# Editing a minibinder against a DUF2577 domain-containing protein

The surface this binder covers has three parts: a largely hydrophobic helix near the target's N terminus, strands with more nonpolar side chains, and loops that offer hydrogen bonds. The target is a DUF2577 domain-containing protein from Bacillota, and the 79-residue minibinder meets it with two helices.

Target sequence: MPNMVEIIKMAAIDAVNDSKPTTVVFGNVLSTAPLAISIDQKLILKEAHLILTNNVKEHVVEISDELGGKRKFTVYNGLTAGDSVIMIQLQGGQKYLVFDKVVKE

Starting binder: SKEEEKKEGKFLYKIYKAIYKLDIKEVSKALKKAKKELAEAEEEDEEIENEIADLELILEILEKALSFLKKYYKAFMAS

The predicted pose of the binder on its target:
């Protein structure tokens, strides 16, 4: 049975596949300062060609608890070297959306 | 234990639901702005049209991801 983290990642991949975008590619994060992602061991994309979702950014969210109170949580989803990501090539072929981190297997 | 897994799963679900809602809100806002810019353009603007197509695709994927997350979460909690 998949655990909840696996379910979250499955939902992201299934959404990409169900939408049938023209070009889906998987990348590997080489560095984060500056941000560089490799595709197919041939192409290295740098920050000017990358657009990130909040799925791969560090940010704060507010969550309501069961008693109606609100709590703030820092989401540490920022990219790190070695991460695998699912990406969508955008119109014109010059920019890529980094949609989410994925499990390589 | 199974009870601990469901408690942690509910927390993770709330986090990712909030992340997707923020993504959808931001893309929807950008899409509205891009459509307004296209309507105000004096001539056809292929760059704005491509941006709109990209944003519409991104929004579709985000909305499906939230939908699948909710569906799979319900199954996880029922197991």
């Amino acid at each position: 049975m998949p655990n909840m983290v696996e379910i979250i990642k499955m939902a992201a991949i299934d959404a990409v596949n169900d939408s049938k975008p023209t070009t889906v590619v998987f990348g590997n994060v080489l560095s984060t300062a500056p941000l560089a992602i490799s595709i197919d061991q041939k192409l290295i994309l740098k920050e000017a060609h990358l657009i990130l979702t909040n799925n791969v950014k560090e940010h704060v969210v507010e969550i309501s608890d069961e008693l109606g109170g609100k709590r703030k949580f820092t989401v540490y989803n920022g990219l790190t070297a070695g991460d695998s990501v699912i990406m969508i090539q955008l119109q014109g072929g010059q920019k890529y959306l980094v949609f989410d981190k994925v499990v390589k297997e | 234990s199974k009870e601990e897994e469901k408690k942690e799963g509910k927390f993770l679900y709330k986090i990712y639901k909030a992340i997707y809602k923020l993504d959808i809100k931001e893309v929807s806002k950008a899409l509205k702005k891009a459509k307004k810019e296209l309507a105000e353009a004096e001539e056809e603007d292929e760059e704005i049209e491509n941006e709109i197509a990209d944003l519409e695709l991104i929004l579709e994927i985000l909305e499906k991801a939230l939908s699948f997350l909710k569906k799979y979460y319900k199954a996880f909690m029922a197991s």

All structures and binding effects here are computed predictions, not experimental measurements. Each trial edits the binder and is compared with the parent, the best design so far.

## Trial 1: D to L at position 54

Q: What does this edit do to affinity for the target?

A: It sharply reduces predicted affinity. On the binder's second helix, D54 rests against target L90 and Q91 and hydrogen-bonds to the Q91 backbone. Leucine cannot make that bond and keeps only target L90, while binder N50 also loses target Q91. This loop seems to want a polar partner.

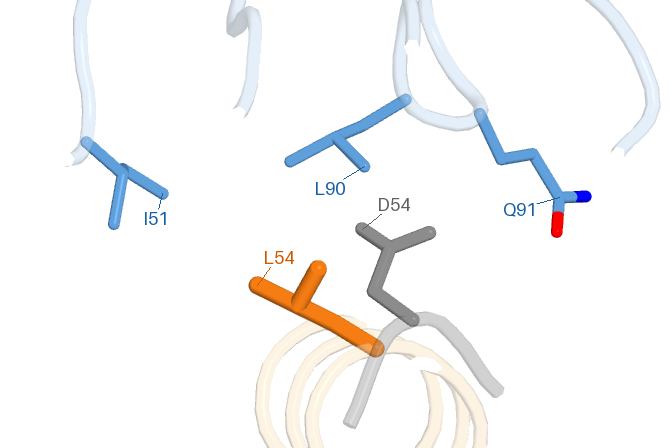
D to L at position 54 near target L90 and Q91, with the old side chain gray, the new one orange and target residues blue. In every panel, a dashed line is a polar contact in that particular model; the discussion ignores those that don't recur across predictions.

## Trial 2: K to V at position 14, A to M at position 65

Q: Do these edits make the association less stable?

A: Yes, the modelled association weakens. Valine touches target I63, as lysine does. Methionine presses on target A12, A15 and F99, which alanine only grazes, but binder L69 loses target I8 and binder Y20 loses a hydrogen bond. Crowding is plausible, though either edit could be responsible.

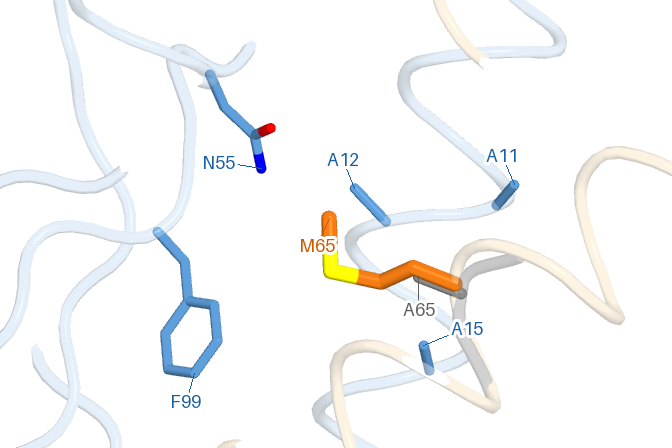
A to M at position 65 near target A12, A15 and F99.

## Trial 3: L to H at position 22, D to N at position 23

Q: Give me a call on this pair: keep, cut, or indifferent?

A: Cut; predicted binding worsens. Both first-helix residues normally lean on target N54. Histidine hardly reaches it, and the new asparagine trades a hydrogen bond to its backbone for one to target N55. A looser hold on target N54 may be the cost.

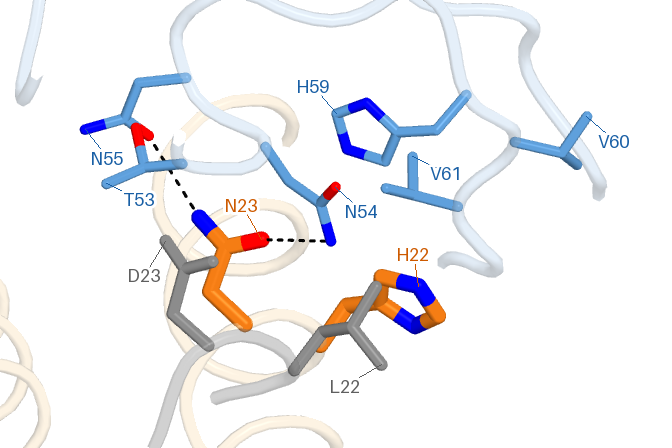
L to H at position 22 and D to N at position 23 near target N54 and N55.

## Trial 4: I to L at position 19, D to E at position 54

Q: How does affinity respond to these edits?

A: It is predicted to fall. Binder I19 nestles among target N54, N55, H59 and V75, whereas leucine meets only target V61. Glutamate, one carbon longer than aspartate, loses the backbone bond to target Q91. Both edits conserve chemistry, which suggests that shape matters.

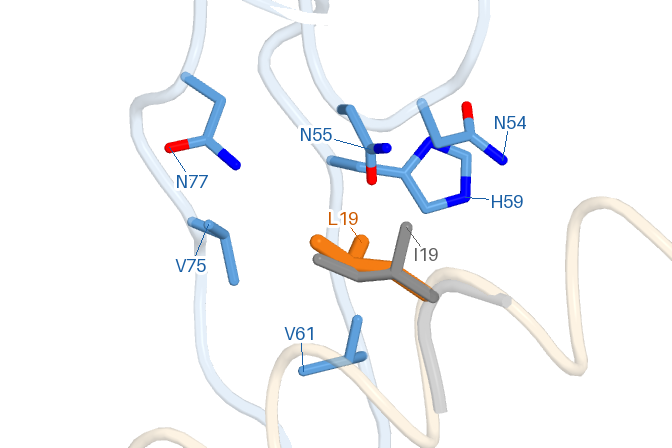
I to L at position 19 near target N54, H59, V61 and V75.

## Trial 5: L to F at position 69

Q: Does phenylalanine here destabilize the complex?

A: Yes, computed stability drops. Leucine touches target I8, and the ring adds target M4 and I7. However, binder Y13 loses target M4, and binder Y20 loses its bond to target N55. The added bulk may displace the binder's first helix.

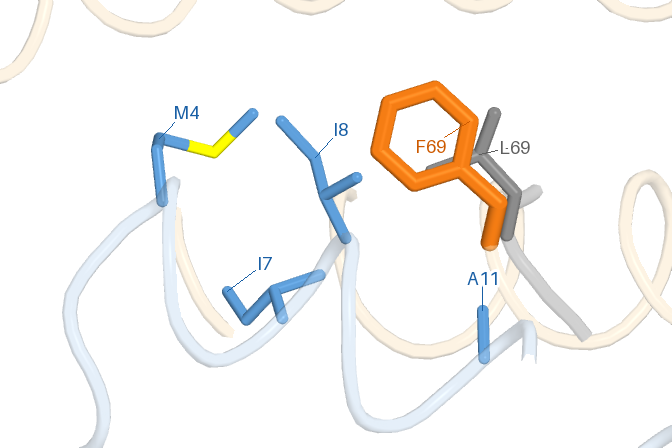
L to F at position 69 near target M4, I7 and I8.

## Trial 6: A to L at position 18, Y to M at position 20

Q: Keep, cut, or indifferent?

A: Cut; predicted binding is far worse. Binder A18 fits against target V61, while leucine only skims target E62 and I63. Methionine gives up tyrosine's packing and hydrogen bond with target N55 and finds no steady replacement. Either loss could matter.

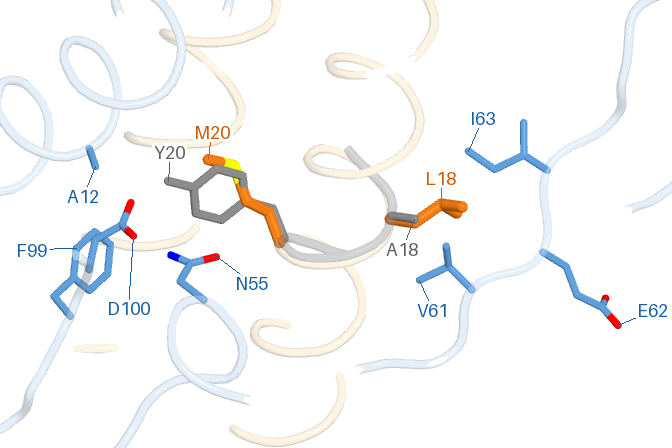
A to L at position 18 and Y to M at position 20 near target N55, V61 and I63.

## Trial 7: D to N at position 54

Q: What does asparagine here do to affinity?

A: It raises predicted affinity, and this design becomes the parent. The amide preserves the packing against target L90 and Q91 and the backbone hydrogen bond that leucine and glutamate lose. The likely benefit is keeping aspartate's reach without having to strip water from a charge.

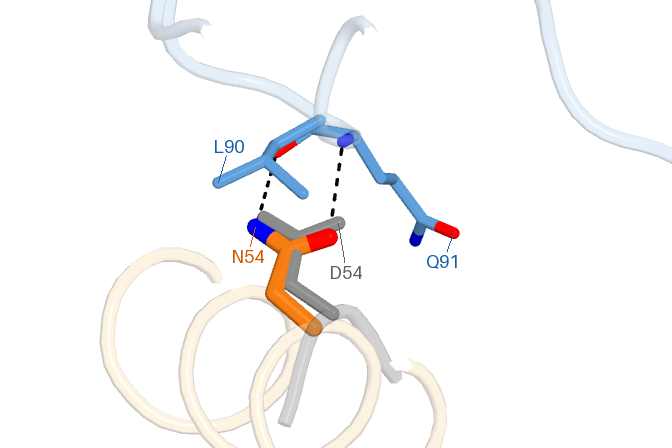
D to N at position 54 near target L90 and Q91.

## Trial 8: L to Y at position 62

Q: Does this edit make the association less stable?

A: Yes, much less stable in the prediction. On the second helix, leucine lies against target F99. Tyrosine keeps that contact and adds target T53, so the contacts do not explain the drop. Its size or hydroxyl may suit the site poorly.

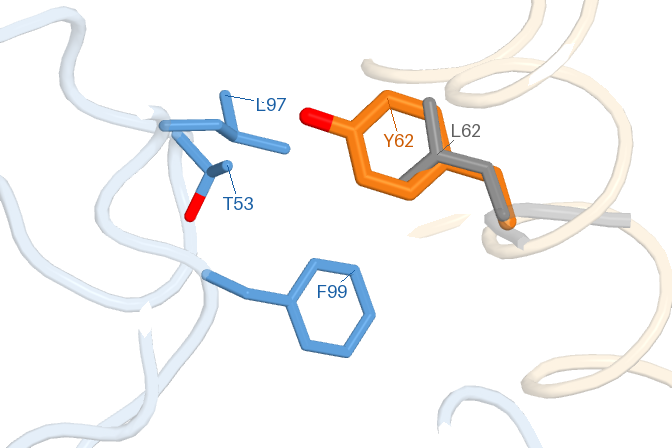
L to Y at position 62 near target T53, L97 and F99.

## Trial 9: Y to R at position 72

Q: What is the call on arginine: keep, cut, or indifferent?

A: Indifferent; predicted binding is flat, so the parent stays. Both side chains lie along I7, M10 and A11 of the target helix. Arginine replaces a hydrogen bond to target D14 with a salt bridge, apparently an even trade.

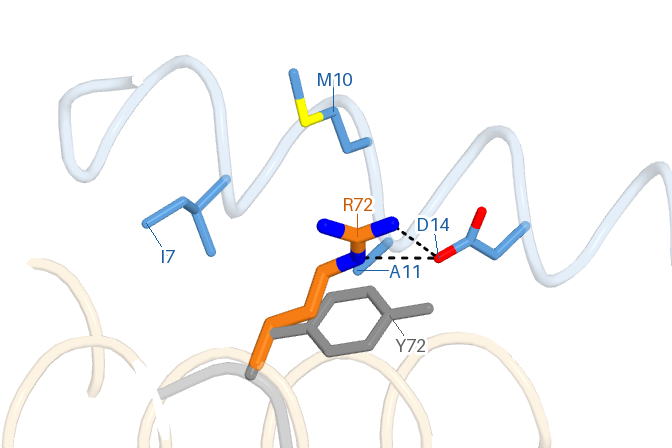
Y to R at position 72 near target I7, M10, A11 and D14.

## Trial 10: K to H at position 14, Y to F at position 20

Q: What happens to affinity with this pair?

A: Predicted affinity falls steeply. Histidine keeps lysine's contact with target I63. Phenylalanine still touches target N55 but has no hydroxyl to bond with it, and binder I15 loses target F73. The missing bond may contribute, but neither edit is tested alone.

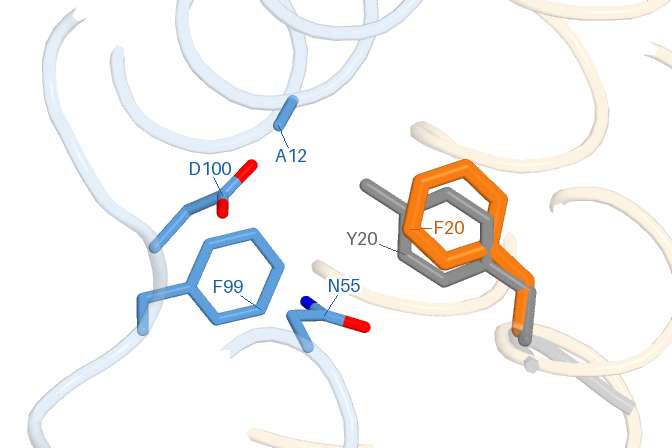
Y to F at position 20 near target N55, F99 and D100.

## Trial 11: S to V at position 79

Q: Does valine here loosen the association?

A: No, modelled stability is about the same, and serine stays. The binder's last residue touches target M1 either way. Chain ends are often mobile, which may explain the tolerance.

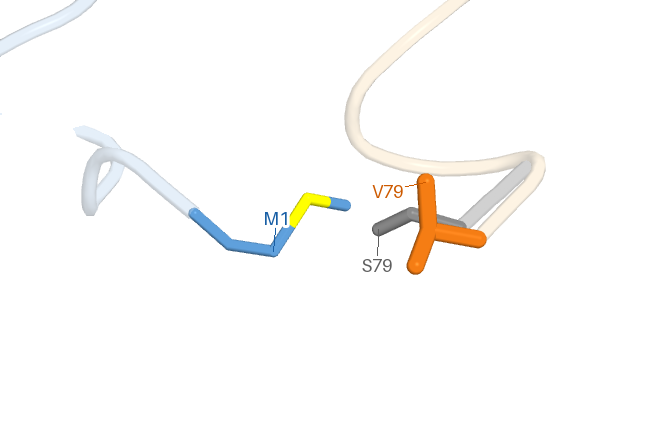
S to V at position 79 near target M1.

## Trial 12: Y to I at position 16, Y to V at position 72

Q: Is this pair one to keep, cut, or shrug at?

A: Cut; computed binding worsens greatly. Isoleucine holds target I8 but loses tyrosine's hydrogen bond to target N77. Valine reaches only target I7, giving up M10, A11 and D14. Since arginine is tolerated, binder position 72 may need length, though both edits could contribute.

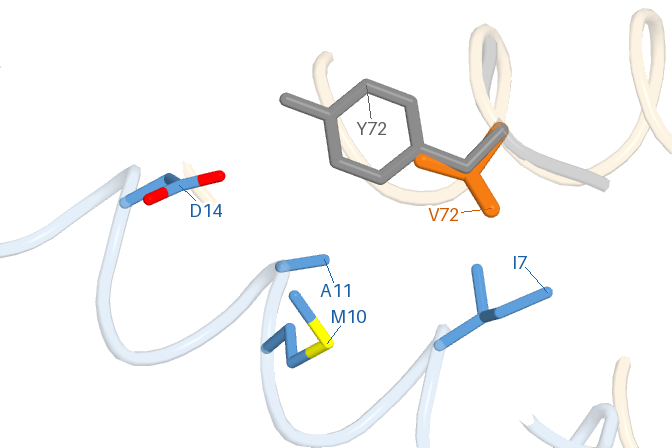
Y to V at position 72 near target I7, M10, A11 and D14.

## Trial 13: F to G at position 11, Y to F at position 13

Q: What do these edits do to affinity?

A: They reduce predicted affinity. Binder position 13 still touches target M4, but target F73 loses both binder F11 and I15 as partners. Glycine, which removes the ring and tends to destabilize helices, is the likelier cause, though it is not isolated.

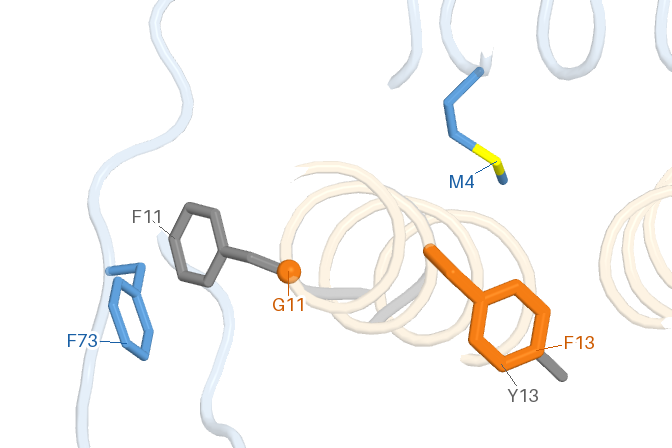
F to G at position 11 and Y to F at position 13 near target M4 and F73.

## Trial 14: I to T at position 19, K to A at position 32

Q: Do these edits make the association less stable?

A: No, it is predicted to become more stable, and both edits join the parent. Threonine keeps isoleucine's contacts with target N54, N55 and H59 and adds a hydrogen bond to that histidine. Binder I15 takes over target V75, although binder Y16 and Y20 lose their hydrogen bonds.

Threonine branches near the backbone like isoleucine and unlike leucine, so it may pair a suitable shape with useful polarity. Binder position 32 has no steady target contact before or after, but alanine could help the helix, so the credit is unresolved.

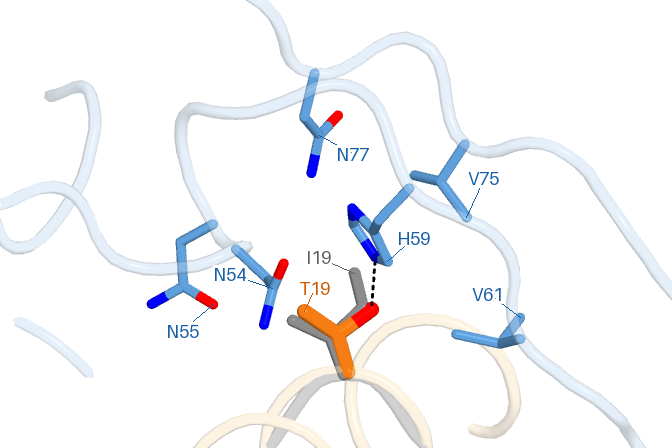
I to T at position 19 near target N54, N55, H59 and V75.

## Trial 15: A to I at position 18, Y to E at position 20

Q: Give me a call: keep, cut, or indifferent?

A: Cut; predicted binding is much worse. In the parent, A18 meets target V61, and binder Y20 grazes target A12, N55, F99 and D100. The variant cannot be placed reliably, so its contacts are unknown. Crowding at target V61 or repulsion from target D100 is only a guess.

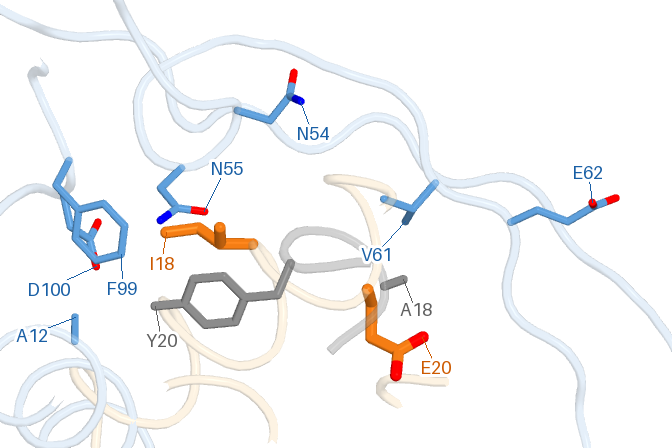
A to I at position 18 and Y to E at position 20, laid onto the parent's pose, near target V61, F99 and D100.

## Trial 16: N to L at position 50, F to K at position 68

Q: Where does this pair take affinity?

A: Predicted affinity hardly moves, and the parent stands. Leucine swaps a hydrogen bond to target Q91 for contact with target G92. Lysine covers the same helical patch as phenylalanine and forms a salt bridge with target D18, while binder K64 loses its own. The changes may cancel.

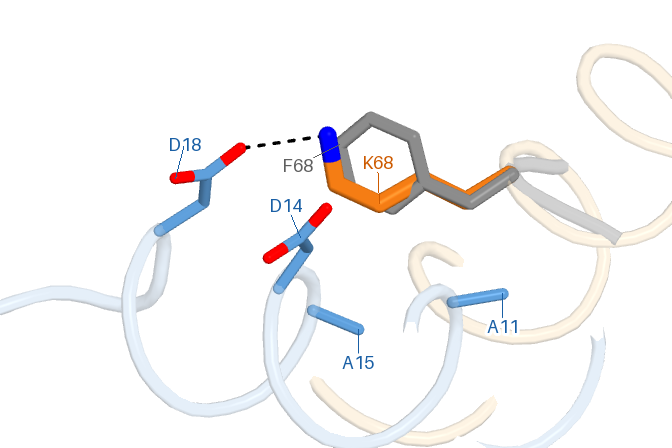
F to K at position 68 near target A11, D14, A15 and D18.

## Trial 17: E to K at position 60

Q: Does reversing this charge destabilize the complex?

A: No, computed stability is similar, and glutamate stays. Lysine settles against target S19, which glutamate only brushes, while binder K10 loses its salt bridge to target E66. This position appears peripheral enough to accept either charge.

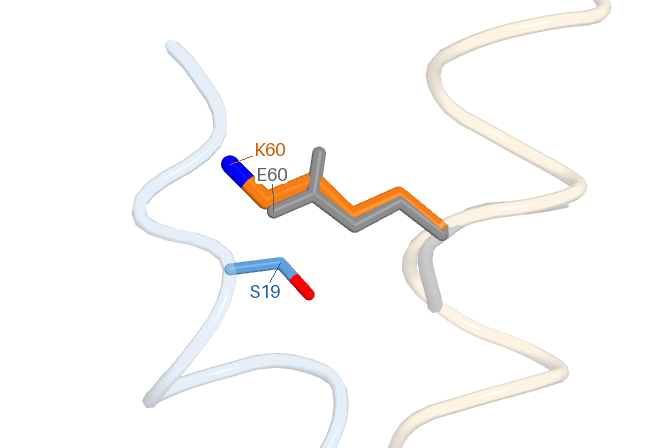
E to K at position 60 near target S19.

## Trial 18: L to Q at position 22

Q: Keep, cut, or indifferent on glutamine?

A: Indifferent; modelled binding is level, so leucine remains. Glutamine makes only glancing contact with leucine's partners, target N54 and H59. Binder Y16 and Y20 regain their hydrogen bonds to target N77 and N55, which may compensate.

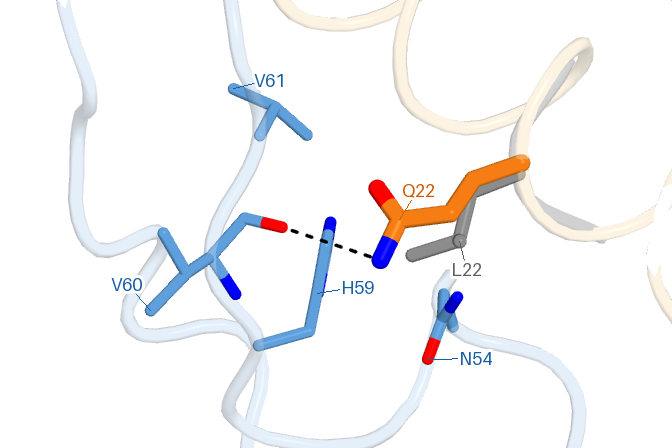
L to Q at position 22 near target N54 and H59.

## Trial 19: N to Y at position 50, F to I at position 76

Q: What do these edits do to affinity?

A: They leave predicted affinity about the same and are not carried forward. Tyrosine loses the hydrogen bond to target Q91 but adds contact with target G92. Isoleucine keeps target I7 and exchanges target M4 for N3. Both ends of the second helix seem adaptable.

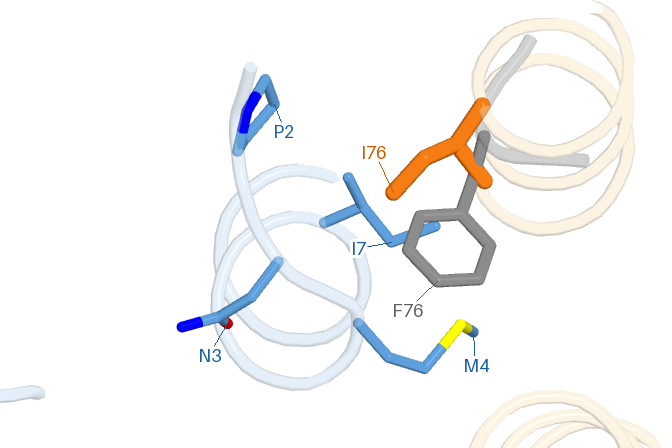
F to I at position 76 near target N3, M4 and I7.

## The resulting design

The best design carries D to N at position 54, I to T at position 19 and K to A at position 32. It is predicted to bind far better than the start, with a confidently modelled interface.

Final binder: SKEEEKKEGKFLYKIYKATYKLDIKEVSKALAKAKKELAEAEEEDEEIENEIANLELILEILEKALSFLKKYYKAFMAS

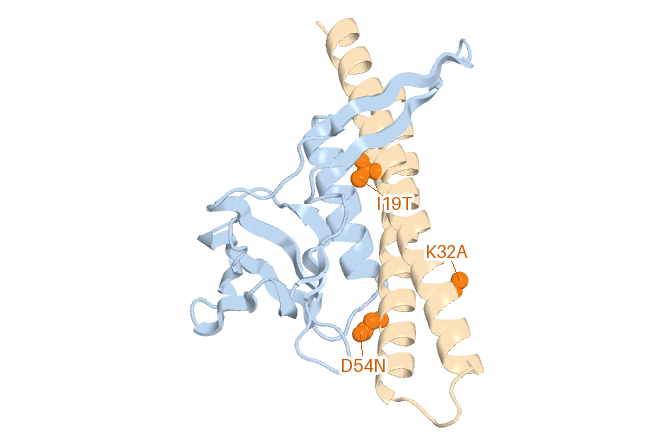
The final complex, with the target pale blue, the binder pale orange and side chains that differ from the start as orange spheres.

## What this target wants

At the target's polar patches, the predictions favor compact, neutral hydrogen bonders: asparagine at binder position 54 for the backbone of target Q91, and probably threonine at binder position 19 for target H59. Binder D23, which holds target N54, also looks worth keeping.

Elsewhere they favor closely fitted nonpolar contacts, with binder F11 and I15 on target F73, binder A18 on target V61, binder L62 on target F99 and binder L69 on target I8. Binder position 72 appears to need a long side chain with a polar tip that reaches target D14. Binder positions 50, 60, 68, 76 and 79 tolerate the edits tried.

The predictions disfavor leucine at binder position 54 and the aromatic rings tried at 62 and 69, even though those rings add contacts. Every design that enlarges binder A18 or replaces binder Y20 also fares far worse, although that evidence comes entirely from paired edits.